# Fitting an antibody to an acidic loop on a CopG family regulator

How can a binder grip a loop that offers few side chains? This site on a CopG family transcriptional regulator from Alphaproteobacteria mixes glycines, leucines and acidic residues, with basic residues nearby. A partner must reconcile exposed backbone, greasy surface and charges of both signs.

Target: MAKKPTTRTETVFYDVVYEDGSQRSNRRVAAALLEGLDGGEDAVKADIARQDREISEKSGMPPLAIKALKRSGKK

Starting antibody Fv: VH: QVQLVQSGAEVKKPGASVKVSCKASGYTFLDKNMHWVRQAPGQRPEWMGWIDVETGKAKYSQKFQDRVNLTRDTSASTVFMELINLRFEDTAIYYCIRSGTPLPWGQGTLVTVSS VL: EIVLTQSPLSLPVTLGQPASISCRSSQDLRNPLGINLLNWFQQRPGQSPRRLIYKASNRDSGVPDRFSGSGSGTDFTLRISRVEAEDIGVYYCMQDLQMPHTFGQGTRLEIK

Structure prediction before any mutation:
């Protein structure tokens, strides 16, 4: 879908823990994914999984399953 | 136990404003966002807006955008809904709702707008 | 905005019998992942609403298994397999796909 004439896209960041215990920080997703009463957990997880799958397509193997998500910026 | 405890009932005159508080406990306050919904007597619930508790940024239904303001005080684990220029039709029970699963609701705050 | 239309608006039932409530959406409620973002809420007399079903078919925590949700796209159904006295109240569908999030008109469940 083409973006609106203003190309502003607000983003938020998540830290991810994978099922193997590995971690990645500051994963970028659109802020619009957080709009629902569900809090966006499923939508963010799916988008990060999509991003991971795009990175992993060279390997022919599915990416690691996401175990946990947390908004970045908390220590 | 997740709890959302709202401030008490209010009686206001037309043209006034009201600020309803919603104090959260039982979870990490910054991890979840807050929605506000109202229900006029005999009517379906009506979504008003939501606040990203971590950033303090809010978005509103177009119907309320000029009259509603959502804020939070992170040190008090509290979200506030302010509605200005009250009208008789703003008489309703106002609820805060924490996002996620499960989906906890506050107990509701009756706001009555009467002359 | 997305309009949700419930039927029936009033549903008298006999205790122990099944009940079904329909919700039709003016738009497909599936997100890009194919997940139906349709909730069902119960509001008992004098109480705040309580979510029963999320994502069209998942029971929320503590909801009895006599409640089930089904449907996809624009047509959704809430079923109560065996109505109990505590089920009296108003039932609302609600879409979580886009702002403003909207509710159906409600279905008042009454015991005959």

HC and LC mark the binder's heavy and light chains, each numbered sequentially rather than by an antibody scheme; residues without either mark belong to the target. All structures and outcomes here are computed predictions, not laboratory measurements. Each round is compared with the parent, the best design so far.

## Round 1

What does HC Leu30Thr do? The leucine rests against Lys74 and hydrogen-bonds to it through its backbone.

Result: The edit is predicted to be harmless, and the parent stays. Threonine only grazes Lys74, suggesting that this contact contributes little.

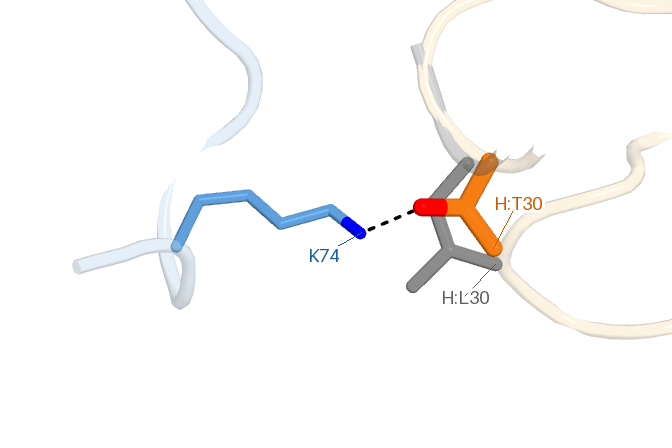
HC Leu30Thr beside Lys74, with the old side chain gray, the new one orange and target residues blue. Here and below, any dashes link polar atoms that lie close in one sampled model; the text follows the consensus of the predictions, so the two can differ.

## Round 2

How does HC Ser99Lys fare? This CDR-H3 serine lightly brushes Gly36, Leu37 and Gly39.

Result: It is predicted to impair binding and is dropped. Lysine bonds to the Leu34 backbone and lies along Leu37 to Gly39, but the binder repositions, and HC Asp52 loses its salt bridge with Arg71. The long side chain may not fit.

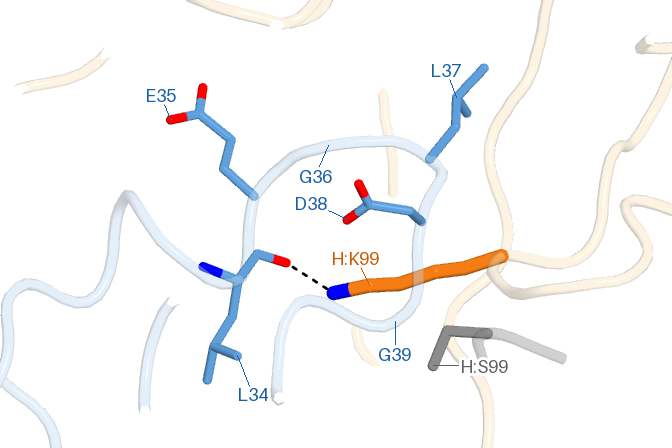
HC Ser99Lys with target residues Leu34 through Gly39.

## Round 3

What follows from HC Thr28Asn + Leu30Pro + Asp52Tyr? HC Thr28 grazes Lys74, HC Leu30 rests against it, and HC Asp52 pairs with Arg71.

Result: The set comes out behind in the prediction and is discarded. HC Asn28 and HC Pro30 make no lasting contact, while HC Tyr52 touches and hydrogen-bonds to Arg71. Losing the charge pair may matter, though the edits cannot be separated.

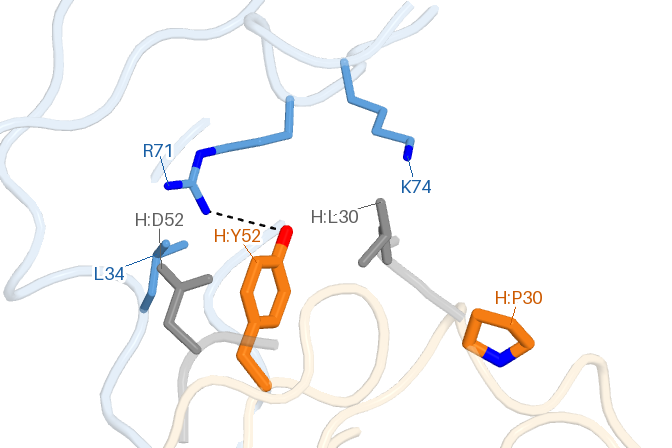
HC Asp52Tyr and HC Leu30Pro with Leu34, Arg71 and Lys74.

## Round 4

What about HC Asp31His + Lys32Tyr + Lys57Arg? The aspartate forms a salt bridge with Lys74; neither lysine consistently reaches the target.

Result: The predicted effect is positive, making this the new parent. HC His31 meets Glu41 with backbone and side-chain hydrogen bonds, HC Tyr32 covers Gly40, and HC Arg57 pairs with Glu10, as does HC Lys59. These gains apparently outweigh losses such as the LC Lys55 bridge to Asp42, but credit belongs to the set.

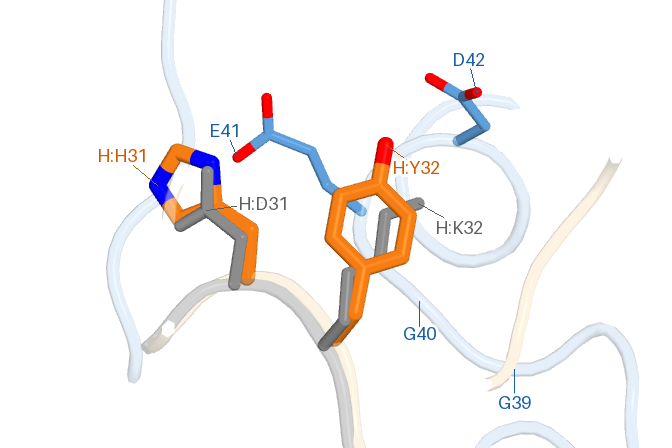
HC Asp31His and HC Lys32Tyr with Gly39 through Asp42, the old binder overlaid on the new pose.

## Round 5

What happens with LC Asp96Glu? This CDR-L3 aspartate sits against Gly36 and Leu37 and bonds to the Leu37 backbone, near the similarly charged Asp38.

Result: The edit is predicted to be very damaging and is rejected. Glutamate retains the hydrogen bond and the nearby acid but loses Gly36. An extra methylene may spoil a close fit.

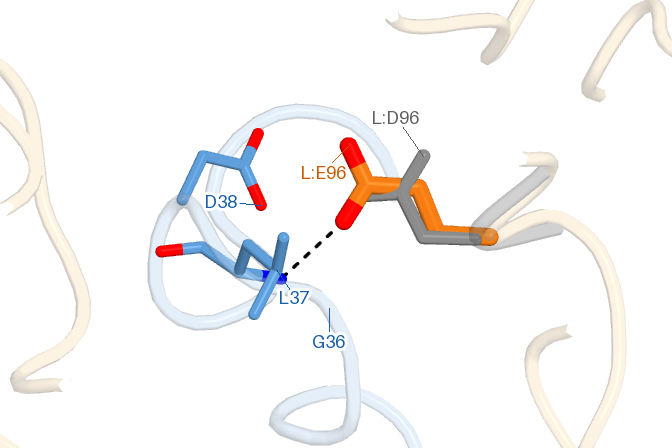
LC Asp96Glu with Gly36, Leu37 and Asp38, the old binder overlaid on the new pose.

## Round 6

How does HC Asn33Gly compare? The CDR-H1 asparagine makes only glancing contact with Leu34 and Gly39.

Result: It is predicted to improve binding and joins the parent. Glycine has no persistent contact, so contacts do not explain the gain. Extra room or backbone freedom might.

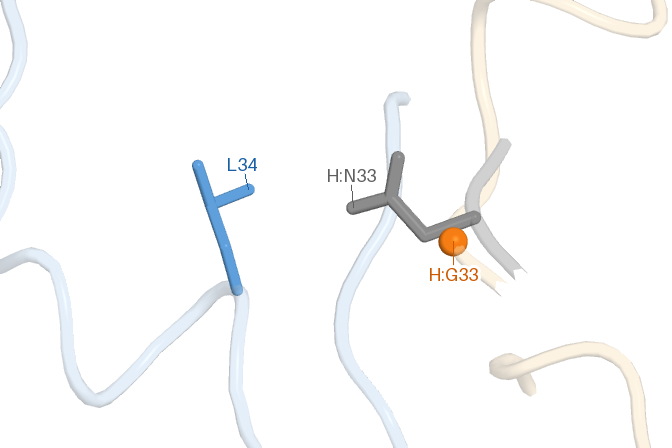
HC Asn33Gly near Leu34.

## Round 7

What does HC His31Asp do? The histidine lies against Glu41 and hydrogen-bonds to it.

Result: The reversal falls far behind in the prediction, so histidine stays. Aspartate loses those bonds and puts negative charge beside Glu41, probably repelling it. HC Thr101 also loses its bond to Asp38.

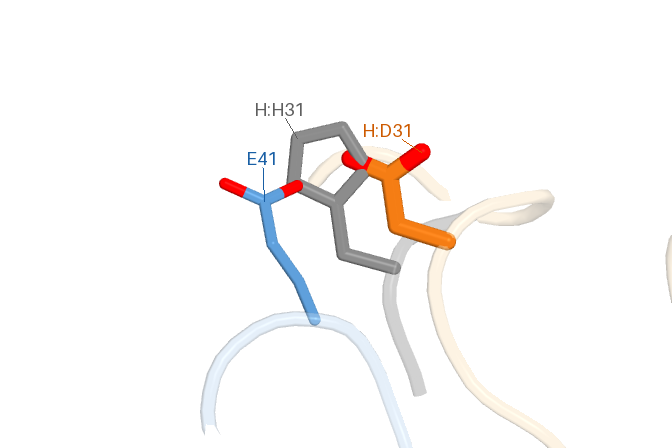
HC His31Asp beside Glu41.

## Round 8

What comes of HC Asp52Ser + HC Arg57Lys + LC Leu33Ala? The old residues respectively pair with Arg71, pair with Glu10 and lean on Arg50.

Result: The combination is predicted to be very harmful and is dropped. HC Lys57 still bridges to Glu10, but HC Ser52 and LC Ala33 lose contact. The shortened side chains are plausible causes, though neither is tested alone.

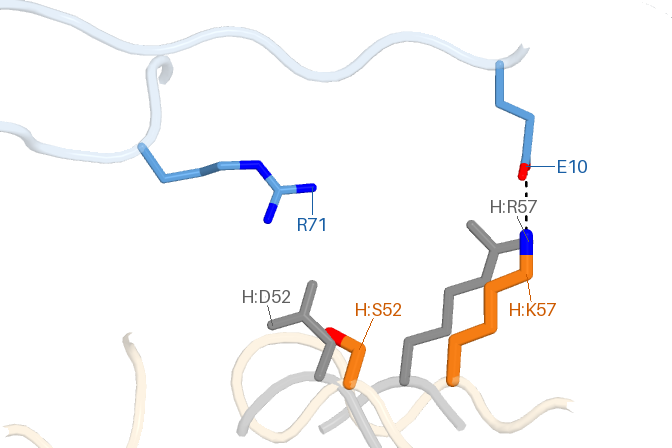
HC Arg57Lys and HC Asp52Ser with Glu10 and Arg71.

## Round 9

How about HC Trp50Ile + HC Thr55Tyr + LC Arg30Val? The tryptophan covers Leu34 and Glu35 and bonds to the Leu34 backbone. The threonine skims Arg71, and the arginine skims Met1.

Result: The predicted effect is strongly negative, and the parent stands. HC Ile50, lacking the indole NH, keeps only Glu35, and LC Val30 loses contact. HC Tyr55 reaches Arg71 and Lys74, while HC Arg57 leaves Glu10 and sits near the positive Arg71. Either the lost ring or this rearrangement could contribute.

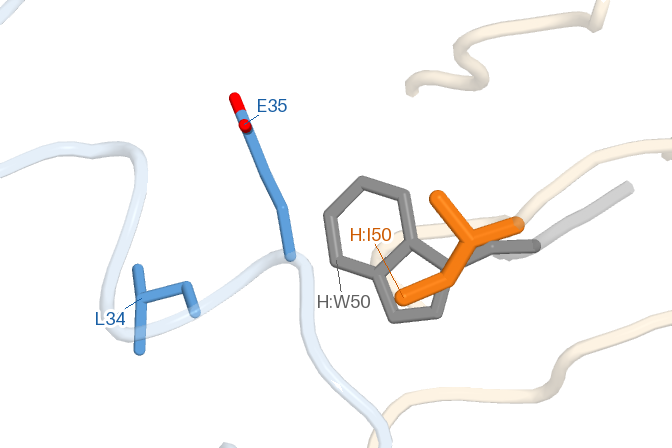
HC Trp50Ile with Leu34 and Glu35.

## Round 10

What is the effect of HC Glu54Asp + LC Met94Val + LC Met99Leu? The glutamate grazes Arg71, while the methionines contact Leu37 and Glu35 respectively.

Result: The trio is predicted to be advantageous and becomes the parent. HC Asp54 nestles against Arg71 and Lys74, forming a salt bridge with the latter. LC Val94 only brushes Leu37, LC Leu99 keeps Glu35, and HC His31 loses its side-chain bond to Glu41. The shorter acid may be better placed, but its share is unknown.

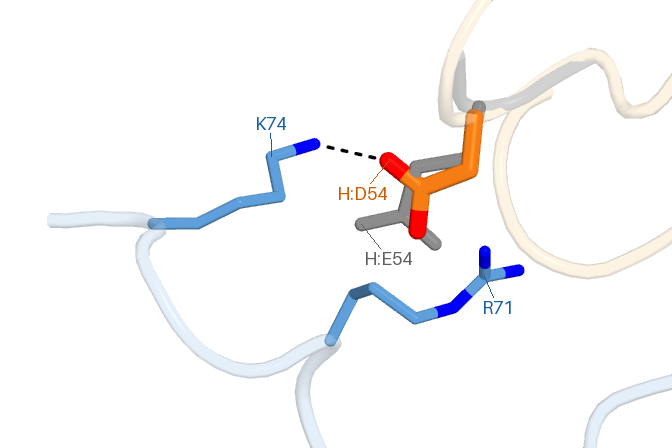
HC Glu54Asp with Arg71 and Lys74.

## Round 11

Where does HC Leu30Tyr + HC Ser99Asn + LC Leu99Met lead? HC Leu30 now skims Lys74, HC Ser99 touches Gly39 and bonds to its backbone, and LC Leu99 contacts Glu35.

Result: The set is predicted to impair binding and is not kept. HC Tyr30 makes no lasting contact, and LC Met99 retains Glu35. HC Asn99 bonds to the Leu34 and Gly36 backbones instead, while HC Asp54 slips off Arg71 and LC Phe41 off Leu37. Crowding at HC position 99 is one possible cause.

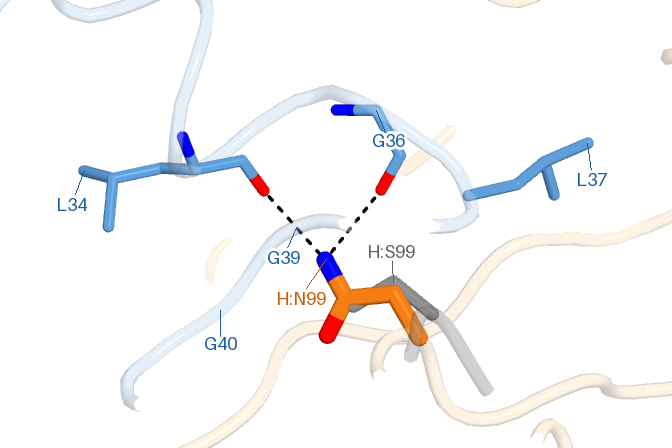
HC Ser99Asn with Leu34, Gly36, Leu37, Gly39 and Gly40.

## Round 12

How does HC Arg57Asp + HC Ser99Leu + LC Asp96Asn fare? The arginine pairs with Glu10, while the serine and aspartate bond to the backbones of Gly39 and Leu37 respectively.

Result: It is predicted to be severely damaging and is rejected. The model finds no reliable placement, so new contacts cannot be read. An acid facing Glu10 and added bulk against the loop are both suspects.

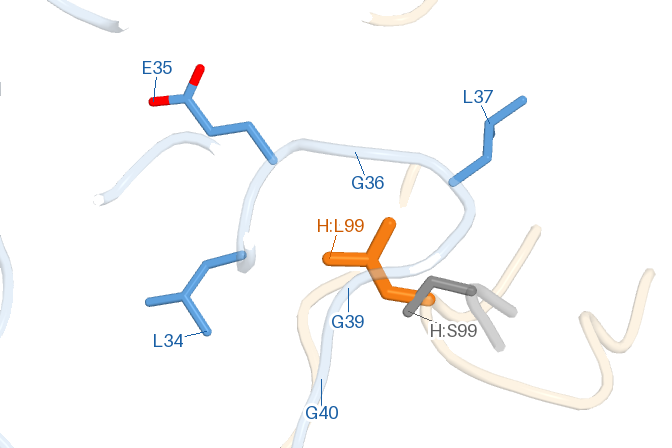
HC Ser99Leu with Leu34 through Leu37, Gly39 and Gly40.

## Round 13

What does HC His31Asp do in the current parent? Histidine still rests against Glu41, with a backbone-to-backbone hydrogen bond.

Result: The predicted effect is again strongly negative, and histidine remains. The binder settles differently, with aspartate only grazing Lys74, and hydrogen bonds to the Leu34 and Gly39 backbones disappear. Histidine seems to help hold the wider arrangement in place.

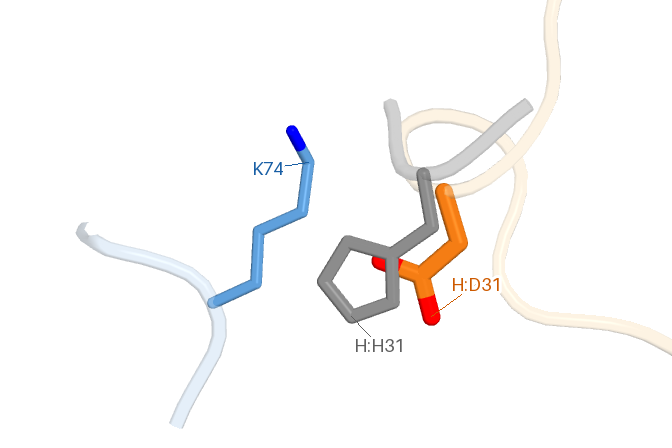
HC His31Asp with Lys74, the old binder overlaid on the new pose.

## Round 14

What about HC Gly100Asp? This CDR-H3 glycine makes a backbone-to-backbone hydrogen bond with Leu37.

Result: The edit is predicted to be very harmful and is discarded. The bond survives, but the carboxylate lands near Asp38 and Asp42, and contacts with Glu35, Gly40 and Arg71 are lost elsewhere. Charge repulsion is a likely reason.

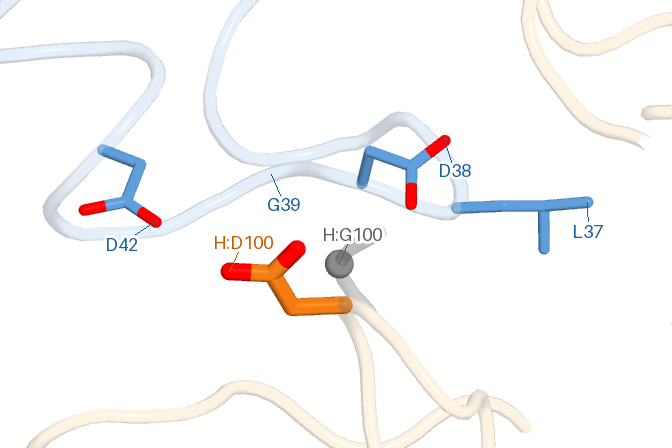
HC Gly100Asp with Leu37, Asp38, Gly39 and Asp42.

## Round 15

What happens with HC Asp52Gln? This CDR-H2 aspartate forms a salt bridge with Arg71.

Result: It comes out behind in the prediction, leaving the parent unchanged. Glutamine offers Arg71 only a neutral hydrogen bond, and HC Asp54 loses its Arg71 contact and Lys74 bridge. Together with the tyrosine and serine variants, this suggests that a short acid suits the position.

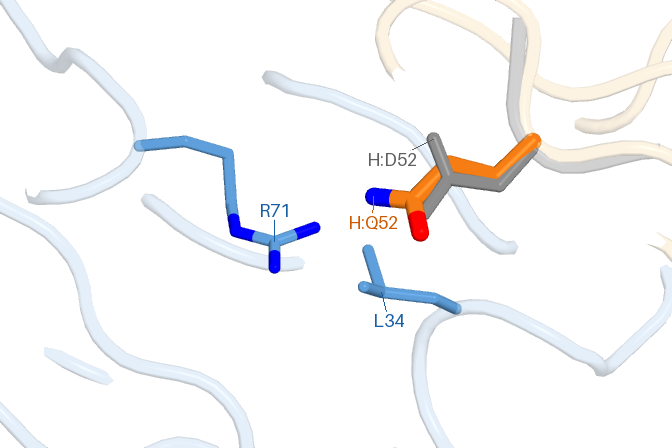
HC Asp52Gln with Leu34 and Arg71.

## The final design

The best design is the parent from round 10, carrying HC Asp31His + Lys32Tyr + Asn33Gly + Glu54Asp + Lys57Arg and LC Met94Val + Met99Leu. It comes out far ahead of the start in the prediction, with a confidently modelled interface.

Final sequence: VH: QVQLVQSGAEVKKPGASVKVSCKASGYTFLHYGMHWVRQAPGQRPEWMGWIDVDTGRAKYSQKFQDRVNLTRDTSASTVFMELINLRFEDTAIYYCIRSGTPLPWGQGTLVTVSS VL: EIVLTQSPLSLPVTLGQPASISCRSSQDLRNPLGINLLNWFQQRPGQSPRRLIYKASNRDSGVPDRFSGSGSGTDFTLRISRVEAEDIGVYYCVQDLQLPHTFGQGTRLEIK

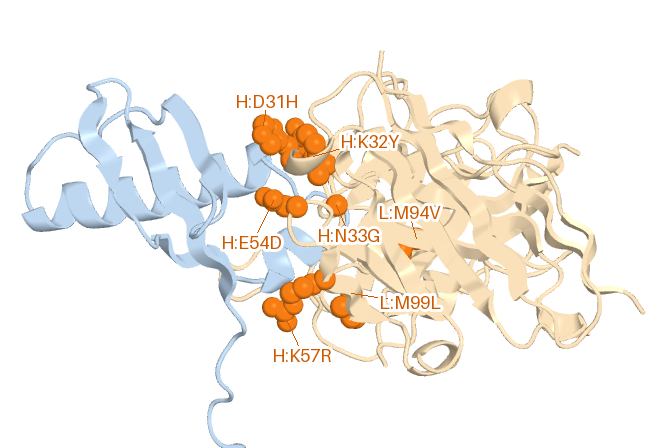
The final complex, with the target pale blue, the binder pale orange and side chains that differ from the start as orange spheres.

## What does this target want?

The predictions favor a close fit to the backbone from Leu34 to Glu41. HC Trp50, HC His35, HC Ser99, HC Gly100, LC Asp96 and LC His101 supply hydrogen bonds, while HC Leu103 and LC Phe41 give Leu37 hydrophobic company. Single edits support histidine at HC 31 and small or short residues nearby: HC Gly33, HC Ser99, HC Gly100 and LC Asp96.

Around that core, the predictions favor matched charges: HC Asp52 and HC Asp54 toward Arg71 and Lys74, and HC Arg57 and HC Lys59 toward Glu10. Support for HC Asp54, HC Arg57 and the aromatic HC Tyr32 and HC Trp50 comes only from combined edits.

They disfavor acids at HC 31 or HC 100, longer side chains at HC 99 or LC 96, and neutral replacements for HC Asp52.